The target is an Hpt domain-containing protein from Pseudaminobacter arsenicus, possibly just one domain of it. The site is an almost entirely helical surface with hydrophobic patches among charged and polar side chains, and the binder is a nanobody.

Target sequence: MAASWQHDRKFKISSDPFSPLRLRFLTRCRDHLATLKAVKHSGGALAATDDALVRTVHSLSGAGGTFGFHELSERAYRLETLLLAETKADPVELGAALDALIQQIEIVLE

Starting nanobody: QVQLVETGGGLVQPGGSLRLSCTASGFTRVILMGTWYRQAPGKQRELVAVIDGYDDATNYTDSVRGRFTISRDNTKNMVYLQMNSLKPEDTAVYYCNVGGARSWGQGTQVTVSS

Predicted starting complex, target first:
Amino acid sequence: MAASWQHDRKFKISSDPFSPLRLRFLTRCRDHLATLKAVKHSGGALAATDDALVRTVHSLSGAGGTFGFHELSERAYRLETLLLAETKADPVELGAALDALIQQIEIVLE
Amino acid sequence: QVQLVETGGGLVQPGGSLRLSCTASGFTRVILMGTWYRQAPGKQRELVAVIDGYDDATNYTDSVRGRFTISRDNTKNMVYLQMNSLKPEDTAVYYCNVGGARSWGQGTQVTVSS
Repeated sequence: MAASWQHDRKFKISSDPFSPLRLRFLTRCRDHLATLKAVKHSGGALAATDDALVRTVHSLSGAGGTFGFHELSERAYRLETLLLAETKADPVELGAALDALIQQIEIVLE
Repeated sequence: QVQLVETGGGLVQPGGSLRLSCTASGFTRVILMGTWYRQAPGKQRELVAVIDGYDDATNYTDSVRGRFTISRDNTKNMVYLQMNSLKPEDTAVYYCNVGGARSWGQGTQVTVSS
């Protein structure tokens, strides 16, 4: 019954009638990137309880998928899952997920 | 796993109205993105309306702007599409999505015909 979301194509950015919202999302991604880098440089321990970080990562996961940035969405989803897990995630695993998300945002903003 | 169920479709005359509902079950977080897509026979699925729950910004494809309104209710994990002044070219299967969903629902058929 379930169809794979990951195989659906999205509209091209230049021909998409939702380009203003996509551009708004990309502008927001610059601010999110700065926030995520600050978390990385602070060691990340407080990030597990930081509502602003969880909101940022959740927004990237959802809006990324909506606007066709599937790898960004996947990496954001991974980090969100680790942050919300009932069992505290391994700091090494959290750091790797954060690094992967940061890298993907930088690719998207190039 | 998020499950999506679209309801509220039907057969209406041109100029009529319908309200579509999207229930997202298994989704335990606040919905931050709500979307509606549609697919007419033989055409690609197109994005119709978006609501970004981060700041409640909305946008619409040009052909529905001023006629359709997307909204959400996080207390019930629901996204809505109010469709007014319906035209035959709005005939399609309508699909919702929410941020984080990994699959499509069944969709709901909207048919606008005299």

The structures and effects described here are computed predictions, and none has been checked by experiment. Residues are numbered sequentially along each chain, not by an antibody scheme.

At the start, the binder's CDR1 lies against target His58 and the patch around Phe67. CDR2 covers target Phe18 and Leu21 and forms salt bridges with Arg24 and Arg28, while CDR3 reaches target Glu74 and Tyr77. Each step changes the binder and is compared with the incumbent, the best design so far.

The first variant, p.Gly100Asn in CDR3, has about the same predicted affinity as the start. Glycine only grazes target Gly62, whereas asparagine hydrogen-bonds to target His58. The pose also shifts, and the new bond brings no net gain, so the starting design stays.

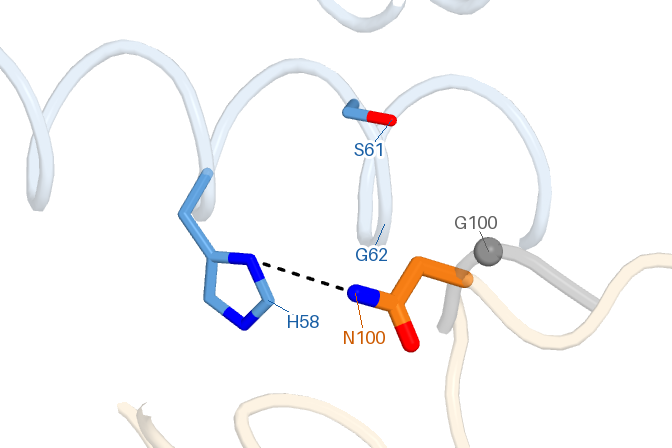
The p.Gly100Asn substitution, with the old residue in gray, the new one in orange, and target His58, Ser61 and Gly62 in blue. These views use one predicted model apiece and draw its polar contacts as dashes; some don't hold up in repeat predictions, and the text doesn't count them.

Adding p.Val30Gly in CDR1 should make little difference to binding. Valine's backbone hydrogen bond to target His58 gives way to a faint contact, which suggests that this bond is dispensable. The incumbent is unchanged.

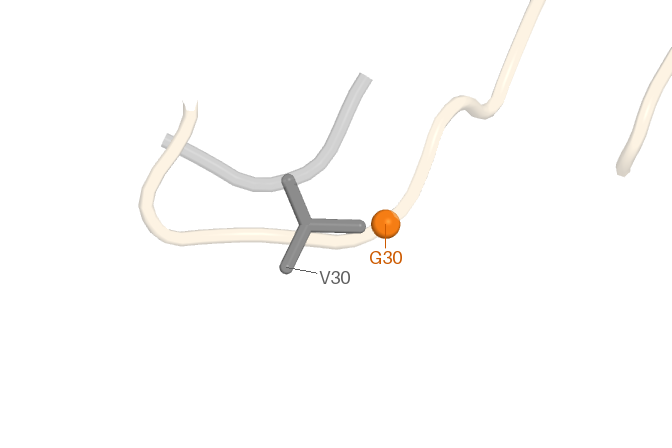
Close-up of p.Val30Gly, with no target residue near enough to draw.

Predicted binding with p.Gly99Thr in CDR3 worsens. Glycine lightly touches target Gly62, and with threonine there is no reliable pose to inspect. A branched side chain may not fit so near the helix, but that is a guess. Gly99 stays.

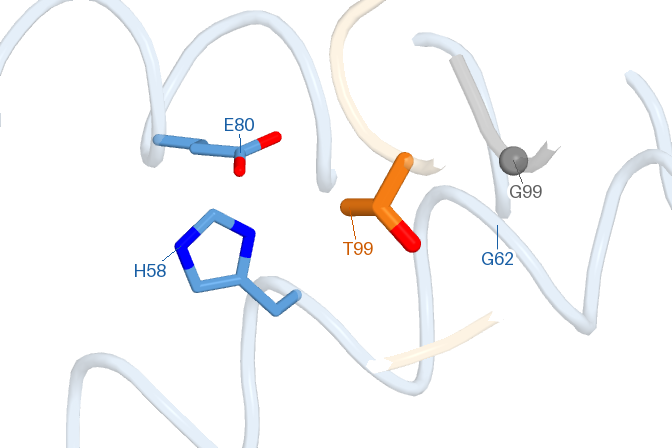
Position of p.Gly99Thr beside target His58, Gly62 and Glu80.

For p.Tyr54Trp in CDR2, the prediction is much stronger binding. Tyrosine rests on target Arg28 and His32, and tryptophan keeps both while extending to Arg55 and Ser59. The larger ring plausibly bridges the two helices, offering a broad face that suits arginine and histidine. This becomes the incumbent.

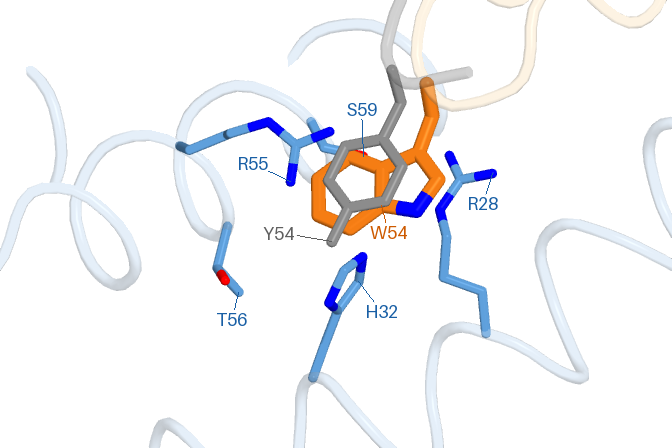
The p.Tyr54Trp substitution among target Arg28, His32, Arg55, Thr56 and Ser59.

The CDR3 variant p.Asn97Val/p.Arg102Tyr has lower predicted affinity and is dropped. Position 97 has no stable target contact either way. Binder Arg102 gives up its salt bridge with target Glu74, tyrosine just brushes Ser73, and binder Arg29 loses its pairing with target Glu80. The lost charge pairs are suspects, though this step cannot separate the substitutions.

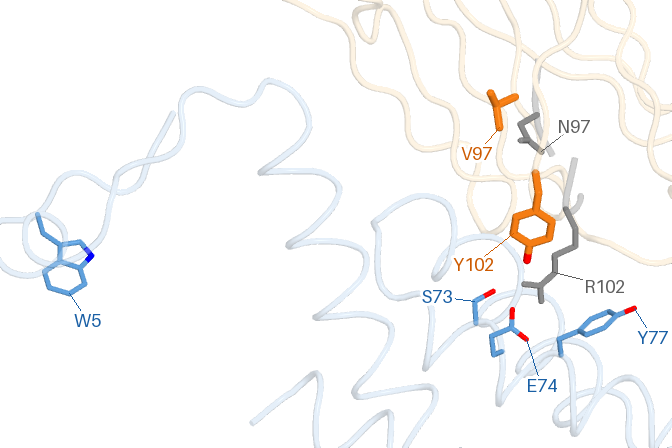
The p.Asn97Val/p.Arg102Tyr pair with target Trp5, Ser73, Glu74 and Tyr77.

Adding p.Asp52Pro in CDR2 should make binding far weaker. Aspartate's salt bridge with target Arg28 is replaced by a glancing contact with Leu21. The pose shifts, bringing binder Trp54 onto target Phe25 and Ala63 while binder Arg29 leaves target His58 and Glu80. Proline removes the charge and restricts the backbone, and either could be responsible. Asp52 stays.

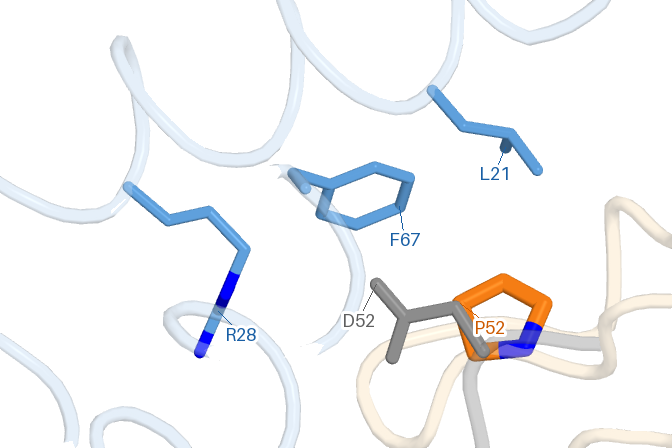
Close-up of p.Asp52Pro with target Leu21, Arg28 and Phe67.

Modelled binding with p.Leu32Ala/p.Thr58Ile improves. In CDR1, alanine keeps leucine's contact with target His58 but not with Ser59. In CDR2, isoleucine skims target Leu21 just as threonine does, and framework Thr61 gains contact with target Phe18. Less bulk at binder position 32 may let the nanobody settle better, but neither substitution can take the credit alone. Both join the incumbent.

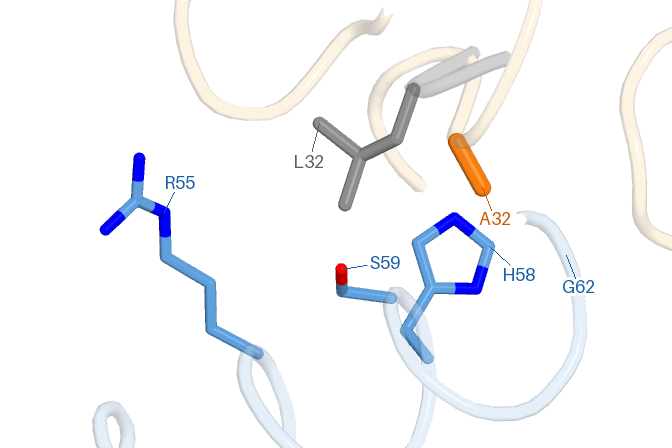
The p.Leu32Ala substitution facing target Arg55, His58, Ser59 and Gly62.

For p.Gly34Ala in CDR1, the prediction is much weaker binding, so glycine stays. Neither residue has a lasting target contact, yet binder Met33 loses target Gly62 and binder Thr61 loses target Phe18. The effect looks indirect, perhaps because the extra methyl disturbs how the nanobody supports its loop.

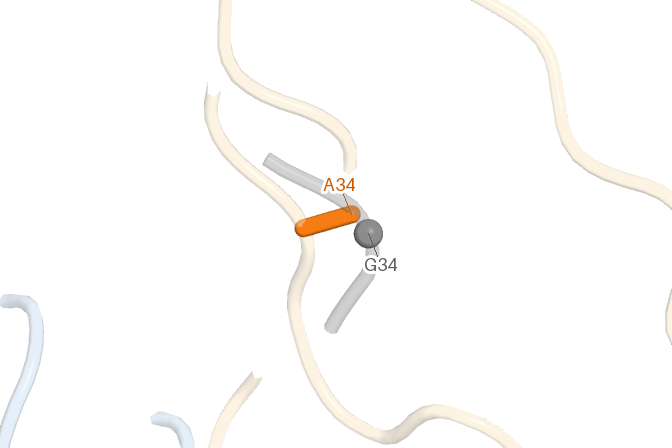
Close-up of p.Gly34Ala, with no target residue within drawing range.

Variant p.Arg29Asn/p.Asp55Glu has sharply reduced predicted affinity and is set aside. In the incumbent, CDR1 Arg29 hydrogen-bonds to target His58, lies along His58, Glu80 and Leu84, and forms a salt bridge with Glu80. The shorter, neutral asparagine manages only a hydrogen bond to Glu80. In CDR2, glutamate preserves the salt bridge to target Arg24, although binder Ala57 loses touch with that arginine. The larger visible loss is at position 29, but either change could contribute.

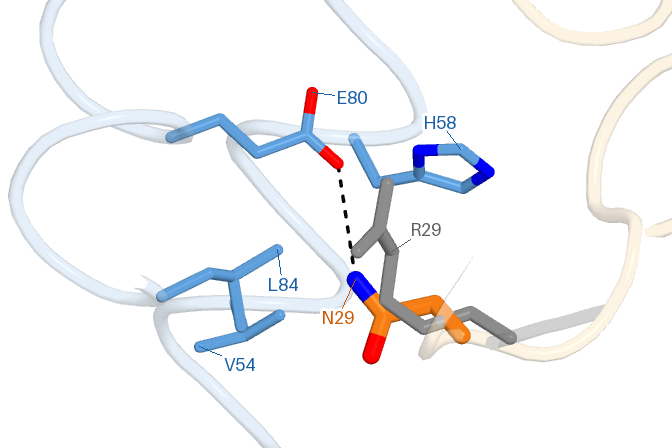
The p.Arg29Asn substitution near target Val54, His58, Glu80 and Leu84.

Adding p.Ala32His should weaken binding. Histidine keeps target His58 and adds Arg55, and new contacts appear elsewhere, including a hydrogen bond from binder Arg102 to target Ser73. These gains do not explain the decline, though crowding is a possibility. Ala32 stays.

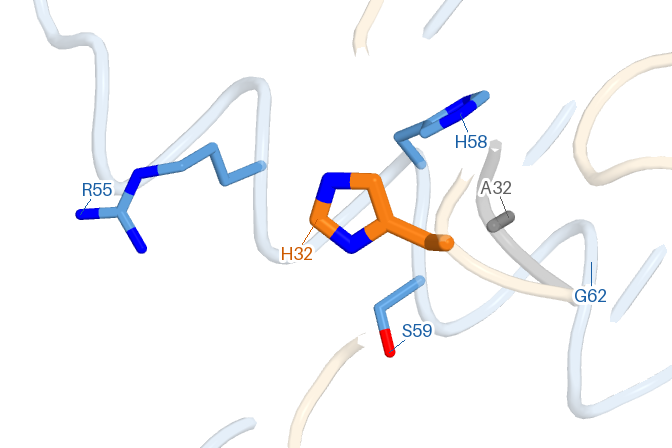
Close-up of p.Ala32His against target Arg55, His58, Ser59 and Gly62.

Predicted binding with p.Phe27Ile in CDR1 holds. The ring's contact with target His58 disappears, while binder Arg29 swaps target Glu80 and Leu84 for Asp51 and Val54. Arginine thus finds another acidic partner, which may compensate. The incumbent keeps Phe27.

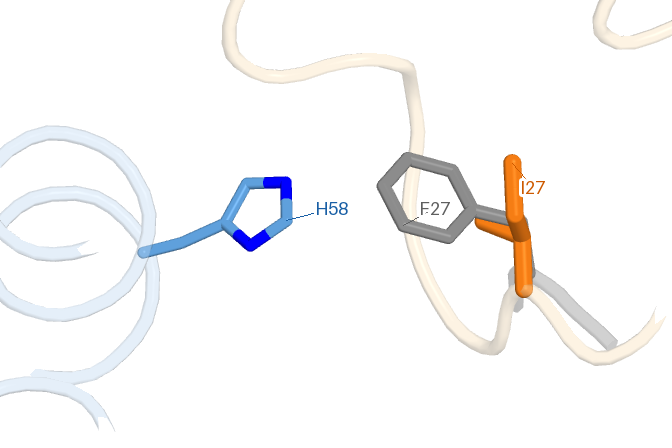
The p.Phe27Ile substitution next to target His58.

For the reversion p.Trp54Tyr, the prediction is weaker binding. Tyrosine retains target Arg28 and His32 but no longer reaches Arg55 or Ser59, and binder Arg29 loses target Leu84. This supports the idea that tryptophan's span matters, and it stays.

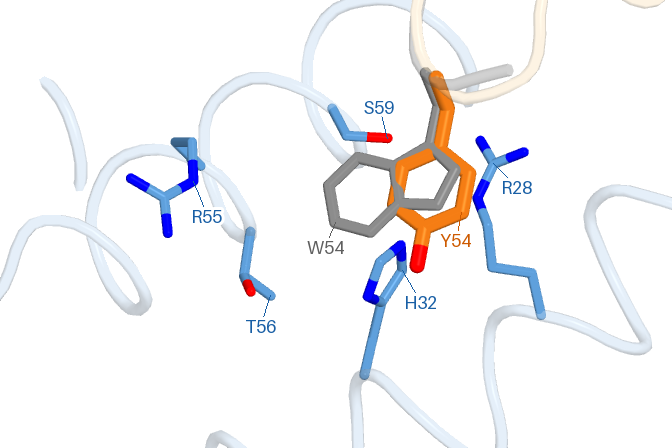
The p.Trp54Tyr reversion with target Arg28, His32, Arg55, Thr56 and Ser59.

Variant p.Trp54Phe has far lower predicted affinity. Phenylalanine contacts target Arg28, His32 and Arg55, with a backbone hydrogen bond to Arg55, but misses Ser59. Binder Gly99 gains a backbone bond to target Gly62, and binder Arg29 loses its salt bridge with target Glu80. A smaller ring with no polar group may suit this polar spot poorly. Trp54 is kept.

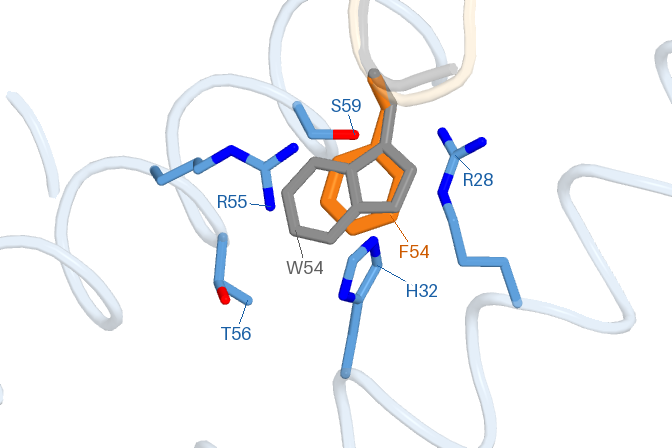
Close-up of p.Trp54Phe amid target Arg28, His32, Arg55, Thr56 and Ser59.

Adding p.Ala57Asp in CDR2 should loosen binding. Alanine rests on target Arg24, while aspartate also touches Leu21 and forms a salt bridge with that arginine. However, binder Asp55 loses its own bridge to it, so the acids seem to compete for one partner. Ala57 stays.

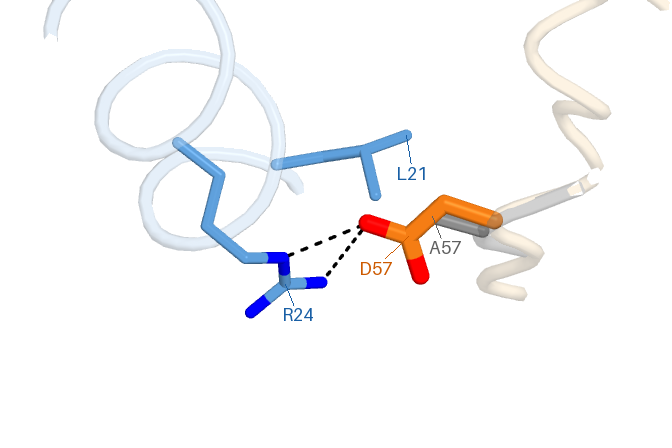
The p.Ala57Asp substitution beside target Leu21 and Arg24.

Modelled binding with p.Arg102Tyr alone worsens. Arginine pairs with target Glu74 and lies against Tyr77, whereas tyrosine makes only a marginal contact with Ser73. This substitution could therefore account for the earlier decline alongside p.Asn97Val, probably through the lost charge and packing. Arg102 stays.

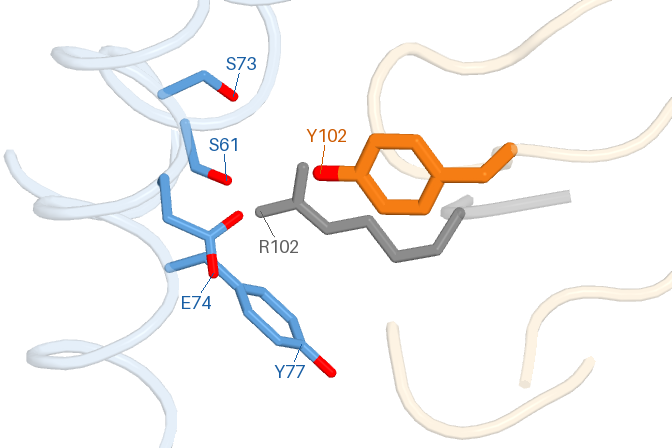
Close-up of p.Arg102Tyr with target Ser61, Ser73, Glu74 and Tyr77.

For p.Met33Leu in CDR1, the prediction is weaker binding. Both side chains contact target Ala63, Thr66 and Phe67, but only methionine also covers Gly62. Its flexible, unbranched chain probably follows the helix surface better, and it is retained.

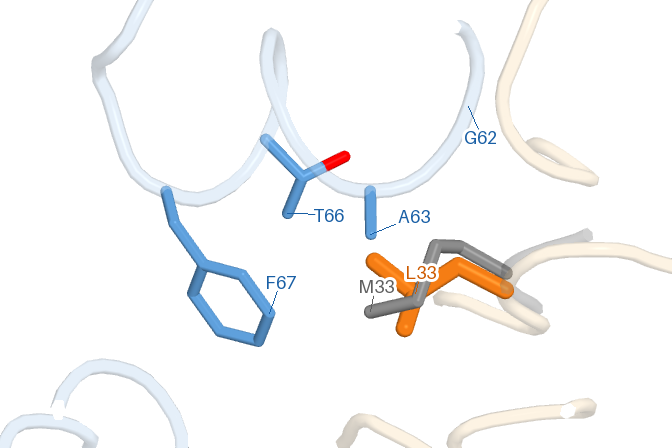
The p.Met33Leu substitution over target Gly62, Ala63, Thr66 and Phe67.

Variant p.Ala32Val/p.Gly100Ser has decreased predicted affinity and is not kept. Valine adds target Ser59 to the His58 contact, and position 100 has no consistent target contact before or after. Binder Asp55 gains packing on target Arg24, but binder Arg29 loses its bridge to target Glu80. The result fits a preference for a small residue at position 32, though serine may share the blame.

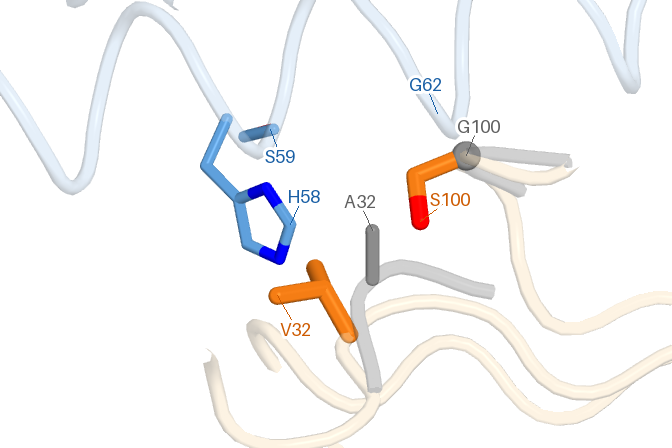
The p.Ala32Val/p.Gly100Ser pair near target His58, Ser59 and Gly62.

Adding p.Asn59Gly in CDR2 should make binding tighter. Asparagine hydrogen-bonds to the backbone of target Pro17 and sits on Phe18 and Leu21, which glycine only grazes. Binder Arg29 also loses target Leu84. The contacts do not explain the gain, although moving a polar amide off a hydrophobic patch might help. This becomes the incumbent.

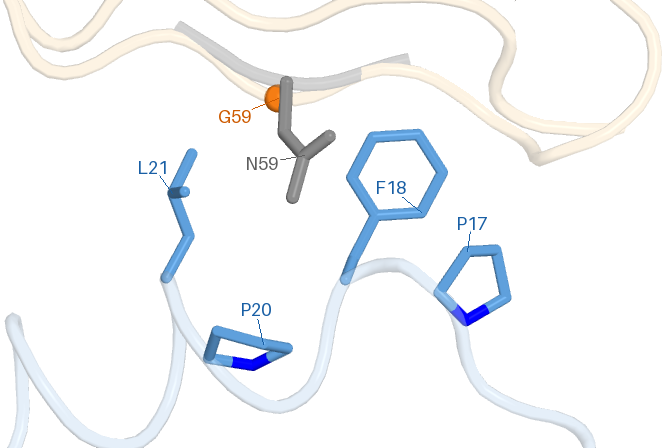
Close-up of p.Asn59Gly by target Pro17, Phe18, Pro20 and Leu21.

Predicted binding with p.Val30Thr/p.Asp55Met worsens greatly, and the incumbent stands. Threonine lacks valine's backbone hydrogen bond to target His58. Methionine touches target Arg24 but cannot form a salt bridge, and binder Ala57 loses that arginine too. Since glycine at position 30 sheds the same bond without evident cost, the lost charge is the likelier cause, though it is not tested alone.

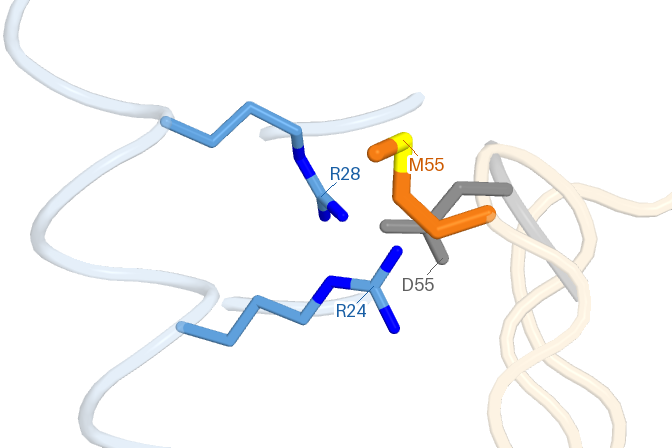
The p.Asp55Met substitution with target Arg24 and Arg28.

The best design overall carries p.Leu32Ala/p.Tyr54Trp/p.Thr58Ile/p.Asn59Gly. It is predicted to bind far better than the start, with a confidently modelled interface.

Final nanobody: QVQLVETGGGLVQPGGSLRLSCTASGFTRVIAMGTWYRQAPGKQRELVAVIDGWDDAIGYTDSVRGRFTISRDNTKNMVYLQMNSLKPEDTAVYYCNVGGARSWGQGTQVTVSS

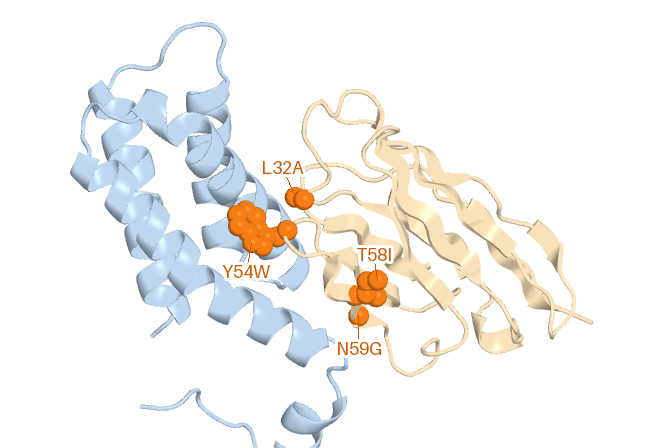
The final complex, with the target in pale blue, the binder in pale orange and the side chains that differ from the start as orange spheres.

For this target, the predictions favor tryptophan at binder position 54, spanning target Arg28, His32, Arg55 and Ser59, and methionine at 33 over the patch from target Gly62 to Phe67. They favor complementary charges, with binder Asp52 facing target Arg28, Asp55 facing target Arg24, and Arg102 facing target Glu74. Binder Arg29 beside target His58 also looks worth keeping, although the evidence for it and for Asp55 comes from paired substitutions.

Around those anchors, the predictions favor small binder residues: alanine at 32 and 57, and glycine at 34, 59 and, less certainly, 99. Positions 27, 30 and 100 each tolerate the single substitution tried. The things to avoid are smaller rings at 54, proline at 52, an extra acid competing for target Arg24, and bulk added merely to make more contacts.